Interviewer: The target is penicillin-binding protein activator LpoB, from Pseudomonadota: MKLRLIALAGLCALATGCATNSPIVGGNVQYGDAKAVETVTNEFGSTDLQMMAEAMTRSMLQSRVITRAKERPLITVADVKNKTGEYIDTRAITNSIRTQLLKSGDVRFVTDIADMKAQTDELARQNQSGLYKKSTTAKMGRMVGAQYRLEGEITSIVKRTSDIKDVYYKLSMILTDIESGTIEWAEEKDIRKTSRR

The starting design is an 89-residue minibinder: GDEELFEALLKNYEEIMENFFKYLKKEKKKNGGKPFDKDDLSFYSIAFIIIFINFYNIMKDMGLLSEKNLKKLIKKFLEHYKEFLKIVS

The two are predicted to dock like this:
């Protein structure tokens, strides 16, 4: 029984190419309107947001909670959420954050433990195993040793006059201690797009 | 560039698996060294696979999985699988 279950779980994971997508992230975006670009001045698009996410990640890595750590903290990295009404390649932004974390050498990271729990539950369901009714995000976090959760989101604000449309994109990021729930670092930056009628 | 990022991410995967194995060994000691029950064994087996799948997906999304790098990753996964079996047996 033990060997058969282990072999089956391993074979299912290796054979399940379609199960590689996170149910929250990746190609399954909730598009309202995919038409993303409206500018007269410049394309201030996803590349600018990626550079800002990298700068904000460097700021987080220089925070006192990270620089005073006695060993490299383990951080869960949630995908950046798109809260705007337009398409933004948040997957590319998240990968820019991951690249910055890897290059720093100051931390270790793992994907969002809530996503890992969801994947575990789905695989248990696909194997028709009622045995995983009680997987928890907390248990997953303890198993990998996660200490902090890094989250980011992008929102937008449209400000319009009779002859000018300003769109302000706000990238906000927080670093939260998983055990205490305290916010240890937070930063936000605005990215402005302006167009004339 | 890409090889440096792959090696850093592979090292990160190895460290996460070391944490996971430390956790399993502690749980085994709490259970008096007895084999895990069916429910726990199933959960830990799936968690073992999910950790690998998440790192595989990150490496794939970042364009880091050349044939060489994929072979190296799979070799590491198989080494970890042997260790997993020792712990849970």
């Amino acid at each position: 029984m033990k060997l058969r279950l282990i072999a089956l779980a391993g074979l299912c994971a290796l054979a399940t190419g379609c199960a590689t997508n996170s149910p929250i992230v990746g190609g399954n975006v909730q598009y309202g309107d995919a038409k993303a670009v409206e500018t007269v001045t410049n394309e201030f698009g996803s590349t600018d947001l990626q550079m800002m996410a990298e700068a904000m990640t460097r700021s987080m890595l220089q925070s006192r909670v990270i620089t005073r750590a006695k060993e490299r903290p383990l951080i869960t990295v949630a995908d950046v959420k798109n809260k705007t009404g337009e398409y933004i390649d948040t997957r590319a932004i998240t990968n820019s954050i991951r690249t910055q974390l890897l290059k720093s050498g100051d931390v270790r990271f793992v994907t969002d433990i809530a996503d890992m729990k969801a994947q575990t539950d789905e695989l248990a369901r696909q194997n028709q195993s009622g045995l995983y009714k009680k997987s928890t995000t907390a248990k997953m976090g303890r198993m990998v040793g996660a200490q902090y959760r890094l989250e980011g989101e992008i929102t937008s604000i449209v400000k319009r006059t009779s002859d000018i449309k300003d769109v302000y994109y706000k990238l906000s990021m927080i670093l939260t201690d998983i055990e205490s729930g305290t916010i240890e670092w937070a930063e936000e930056k605005d990215i402005r797009k302006t167009s004339r009628r | 560039g890409d090889e440096e990022l792959f090696e850093a991410l592979l090292k990160n995967y190895e460290e996460i698996m070391e944490n996971f194995f430390k956790y399993l060994k502690k749980e085994k000691k709490k259970n008096g060294g007895k084999p895990f029950d069916k429910d726990d064994l199933s959960f830990y087996s799936i968690a073992f696979i999910i950790i690998f799948i998440n790192f595989y997906n990150i490496m794939k999304d970042m364009g880091l999985l050349s044939e060489k790098n994929l072979k190296k990753l799979i070799k590491k996964f198989l080494e970890h699988y042997k260790e997993f079996l020792k712990i849970v047996s």

Where do they meet?

Designer: Binder helices 1 and 2 cover a largely hydrophobic surface, including target strand residues F109 and V110 and helical residues L102, M116, M143 and V144, with arginines nearby. Structures and effects alike are computational: a prediction, not an assay, settles every comparison.

Interviewer: What happens with N19L in helix 1 and I51L in helix 2?

Designer: This mutant outperforms the start in silico and becomes the working design. Position 19 trades a hydrogen bond to the target's V144 backbone for light contact with its L74, R108, M143 and V144. Position 51 stays against target V144. Leucine may suit these greasy surroundings, but neither edit can be credited alone.

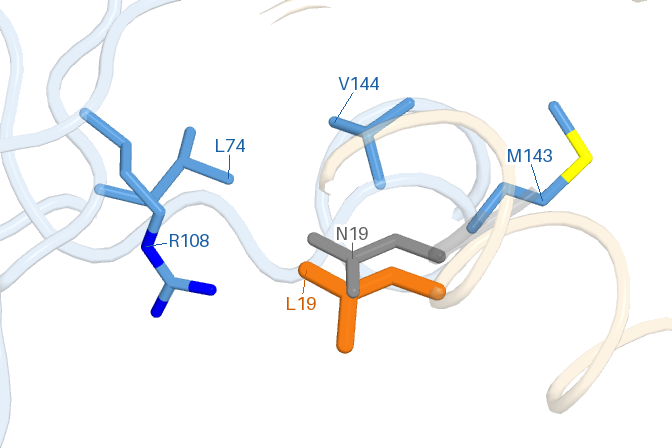
N19L beside target L74, R108, M143 and V144, with the old side chain gray, the new one orange and target residues blue. Only one of the repeated predictions is pictured each time, with dashes for its possible hydrogen bonds; the text goes by what most predictions agree on, which may be fewer bonds.

Interviewer: And N12Q in helix 1?

Designer: It underperforms the working design and is dropped. Glutamine keeps the hydrogen bond to the target's F109 backbone and adds packing against its L102 and F109, but contacts with target L11 and L14 disappear elsewhere. The longer side chain may disturb the wider fit.

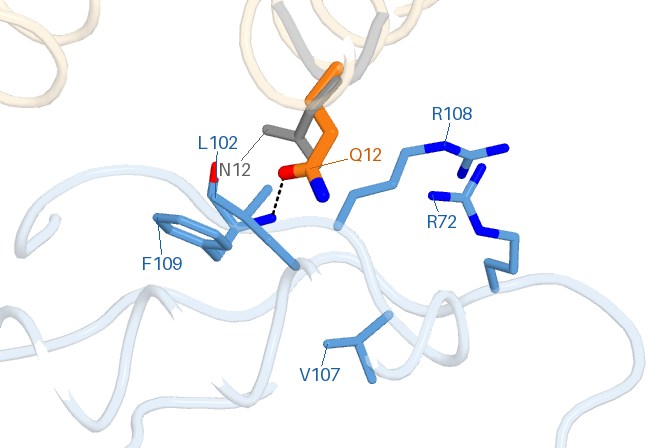
N12Q with target L102, R108 and F109.

Interviewer: What about K60M in helix 2?

Designer: That underperforms by a wide margin, so lysine stays. Neither side chain has a stable target contact, yet the binder shifts and its E15 loses a salt bridge to target R108. Local contacts don't explain why.

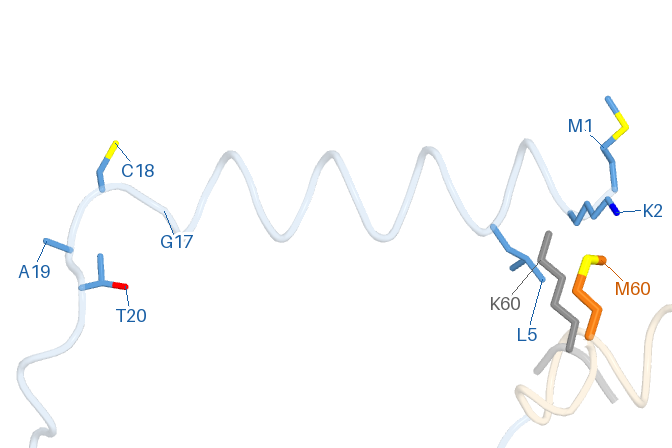
K60M with target C18, A19 and T20.

Interviewer: Suppose the reversal L19N comes with I46P in helix 2?

Designer: The mutant underperforms, and L19 and I46 remain. Asparagine regains its backbone hydrogen bond, while proline touches target T120, L123 and A124 just as isoleucine does. Proline may strain the helix, or the leucine may be missed.

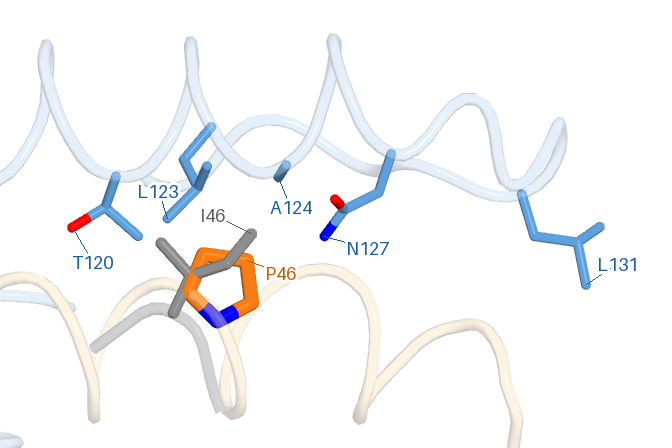
I46P with target T120, L123 and A124.

Interviewer: How does I46F fare with Y81W in helix 3?

Designer: It underperforms severely in silico and is discarded. Beforehand, I46 lies along the target helix bearing L123, and Y81 touches target A7. The mutant cannot be placed reliably, so crowding by the larger rings is only a guess.

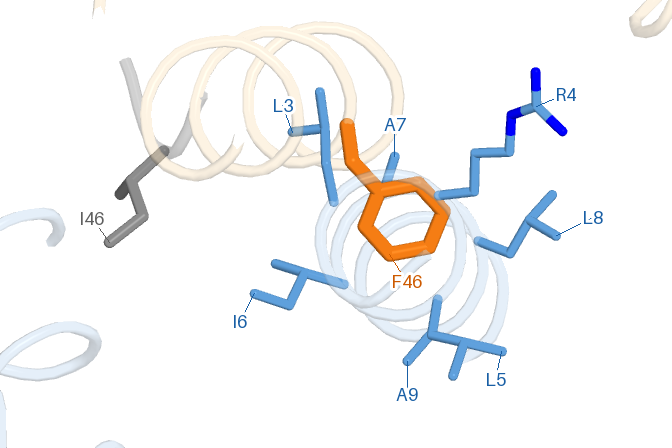
I46F, laid onto the earlier design's pose, with target L3, R4, I6 and A7.

Interviewer: And A8Y in helix 1 with L51W?

Designer: Together they underperform, and neither is kept. Position 8 still meets target L102, while tryptophan reaches target T111 and M140 as well as V144. The binder shifts, however, and helix 1 loses interactions with target L74, R108 and R142. The added bulk may displace it.

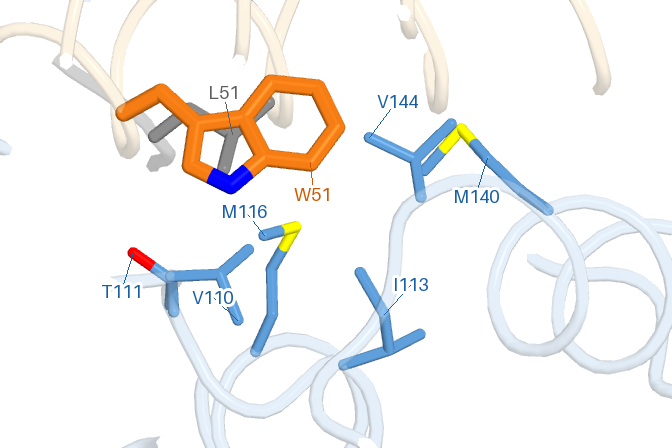
L51W with target T111, M140 and V144.

Interviewer: What do I16V and Y23W do in helix 1?

Designer: This mutant greatly underperforms and is set aside. In the working design, I16 rests on target L74, V110 and V144, and Y23 on target R142 and M143. The mutant's placement is too uncertain to read new contacts or blame either edit.

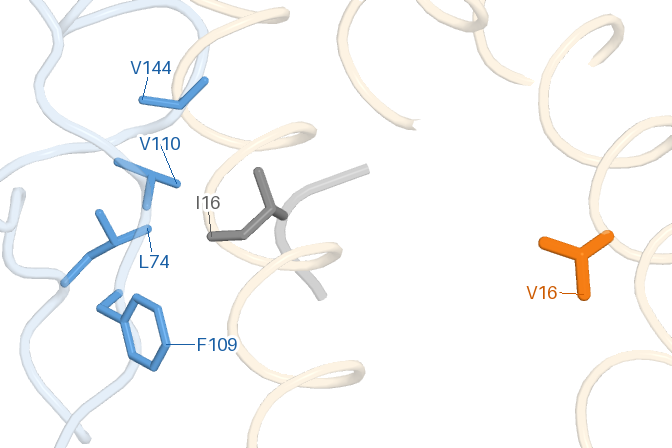
I16V, laid onto the earlier design's pose, with target L74, V110 and V144.

Interviewer: What about L5Q in helix 1 with L41D in helix 2?

Designer: The pair underperforms heavily, so both leucines stay. Binder L5 sits against target T99 and L102, which glutamine only grazes. Aspartate swaps a faint contact with target L3 for a salt bridge to target R4, while binder N54 loses its hydrogen bond to target T111. The new charge pair apparently cannot offset the losses.

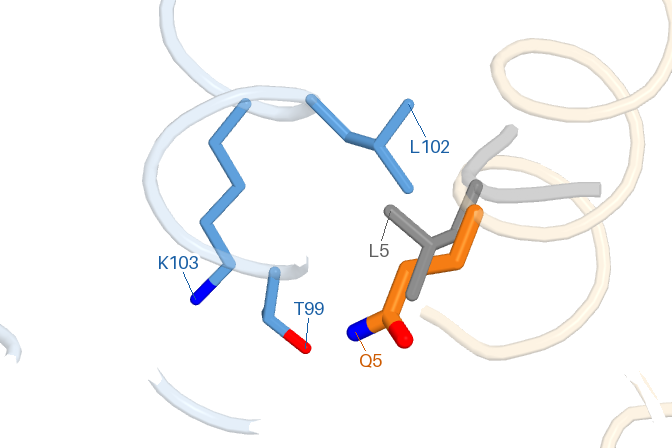
L5Q with target T99, L102 and K103.

Interviewer: And A47F in helix 2?

Designer: It outperforms in silico and joins the working design. Alanine hardly reaches target M143, whereas phenylalanine nestles among the target's M116, M140, M143 and V144. Flexible methionines accommodate aromatic rings well, so this probably fills a vacant hydrophobic space.

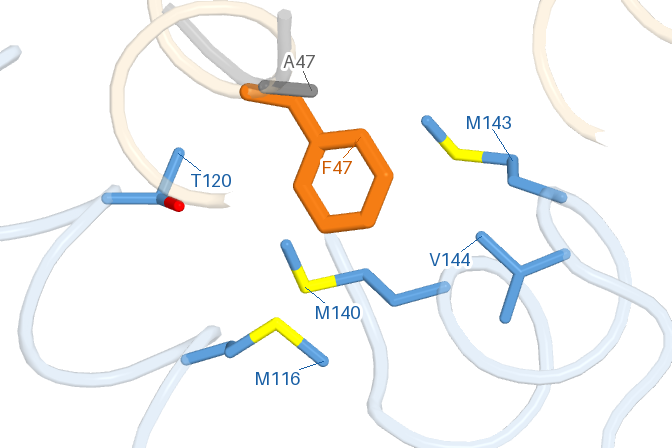
A47F with target M116, M140, M143 and V144.

Interviewer: Further along that helix, what about N54W with I58Y?

Designer: The mutant underperforms sharply and is not kept. Tryptophan still touches target T111 but gives up asparagine's hydrogen bonds to it and to target Q119. Tyrosine stays on target R98 and exchanges target T111 for F109. Lost hydrogen bonds and extra bulk are both plausible causes.

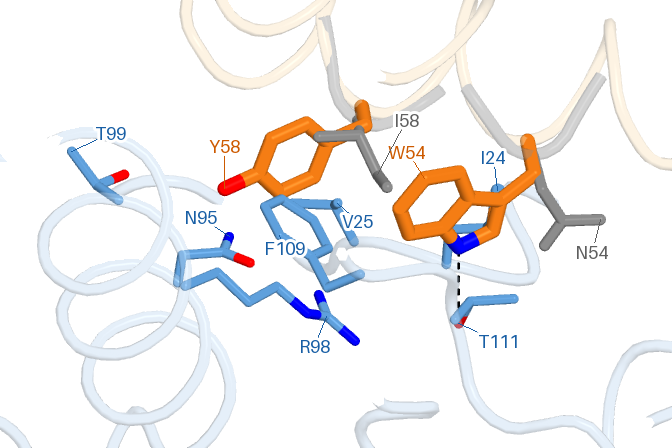
N54W and I58Y with target R98, F109 and T111.

Interviewer: How does I16Y do?

Designer: It underperforms by a lot, leaving isoleucine in place. Tyrosine keeps target L74, leaves V144 and hydrogen bonds to the target backbone at F109 and V110. Meanwhile binder N12 loses target L102, and binder N54 loses its bond to target T111. The large ring may gain its contacts at the expense of others.

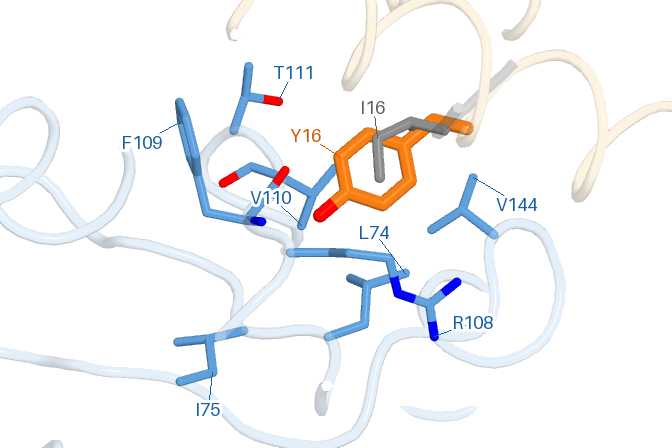
I16Y with target L74, F109 and V110.

Interviewer: And Y23W by itself?

Designer: This mutant outperforms and becomes the working design. Both rings lie against target M143. The broader indole may cover it better, though the unchanged contacts don't establish that.

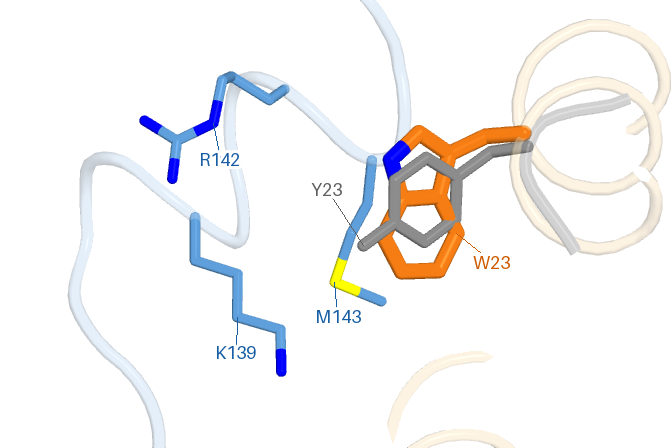
Y23W with target K139, R142 and M143.

Interviewer: What happens with L9G and I16V, both in helix 1?

Designer: They outperform in silico, and both carry forward. Glycine gives up leucine's packing on target L102 and F109, only brushing the former. Valine keeps target V110 but releases L74. Elsewhere, binder L19, L51 and M62 gain contacts with target L74, V144 and T99 respectively, so smaller side chains may let the helices settle. The individual effects are unresolved. V16 and W23, which underperform as a pair earlier, now coexist alongside F47 and G9, suggesting that context matters.

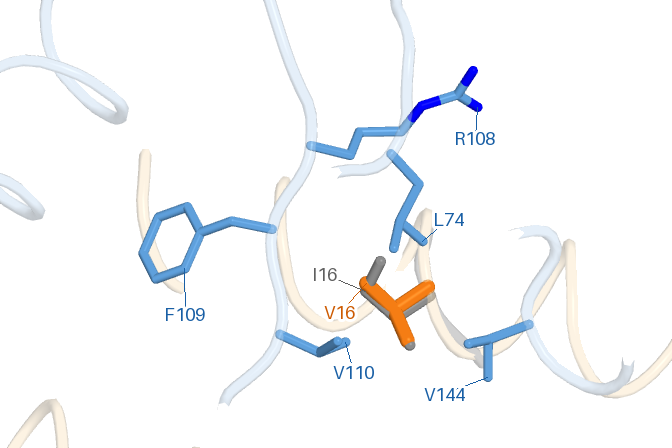
I16V with target L74, V110 and V144.

Interviewer: What about S45E in helix 2?

Designer: It comes out about level, so serine stays. Serine rests on target I6, while glutamate merely skims target L3 and R4 without forming a salt bridge.

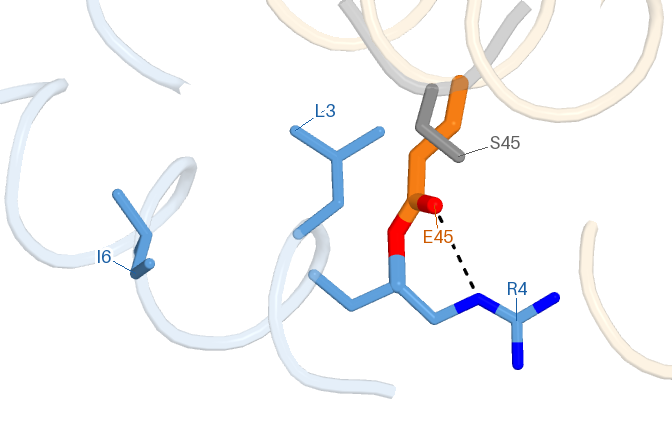
S45E with target L3, R4 and I6.

Interviewer: And Y56K in helix 2 with Y81E in helix 3?

Designer: The mutant roughly ties the working design and is not adopted. Position 56 loses target L14. Position 81 loses backbone hydrogen bonds to target L3 and R4, along with most of its packing. Those contacts may matter little, or gains at target N95 and R98 may compensate.

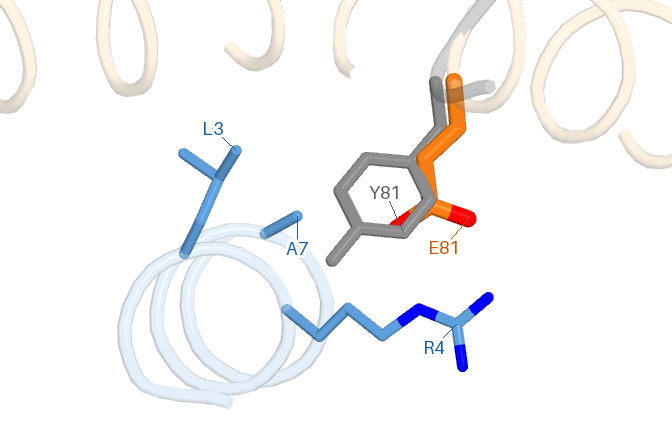
Y81E with target L3, R4 and A7.

Interviewer: Which design is best overall?

Designer: The one carrying L9G, I16V, N19L, Y23W, A47F and I51L. It far outperforms the start in silico and has a confidently predicted interface: GDEELFEAGLKNYEEVMELFFKWLKKEKKKNGGKPFDKDDLSFYSIFFIILFINFYNIMKDMGLLSEKNLKKLIKKFLEHYKEFLKIVS

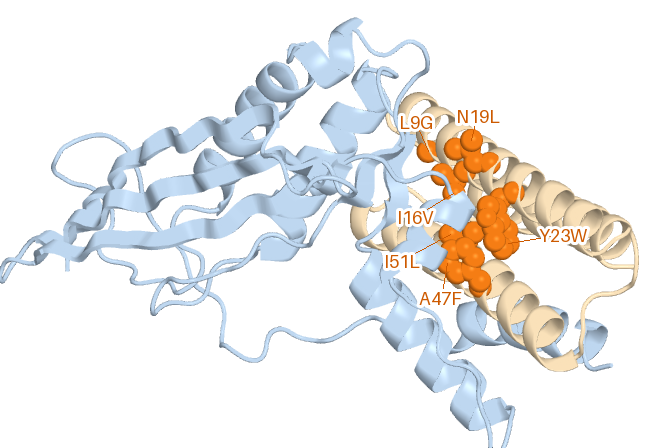
The final complex, with the target pale blue, the binder pale orange and side chains that differ from the start as orange spheres.

Interviewer: So what does this target want from a binder?

Designer: The predictions favor hydrophobic cover around target M140, M143 and V144. Binder F47 and W23 have the clearest support, each from a single edit, and F20, F43 and Y44 share that patch. Leucines at 19 and 51 are favored as a pair.

Along the target strands, the favored design has a compact aliphatic residue at 16 and asparagines at 12 and 54, hydrogen bonded to the target's F109 backbone and to its helical Q119. It also keeps binder E15 paired with target R72 and R108, L5 against target L102, and I46 against target L123. Binder positions 45, 56 and 81 appear to tolerate charge.

The predictions disfavor tyrosine at 16, glutamine at 12 and methionine at 60. Paired edits warn, less specifically, against large rings at 8, 46, 51, 54 and 58, tryptophan at 81, proline at 46, and polar replacements at 5 and 41. Bulk seems to help where there is room for it, while a new hydrogen bond or salt bridge is no guarantee of better predicted binding.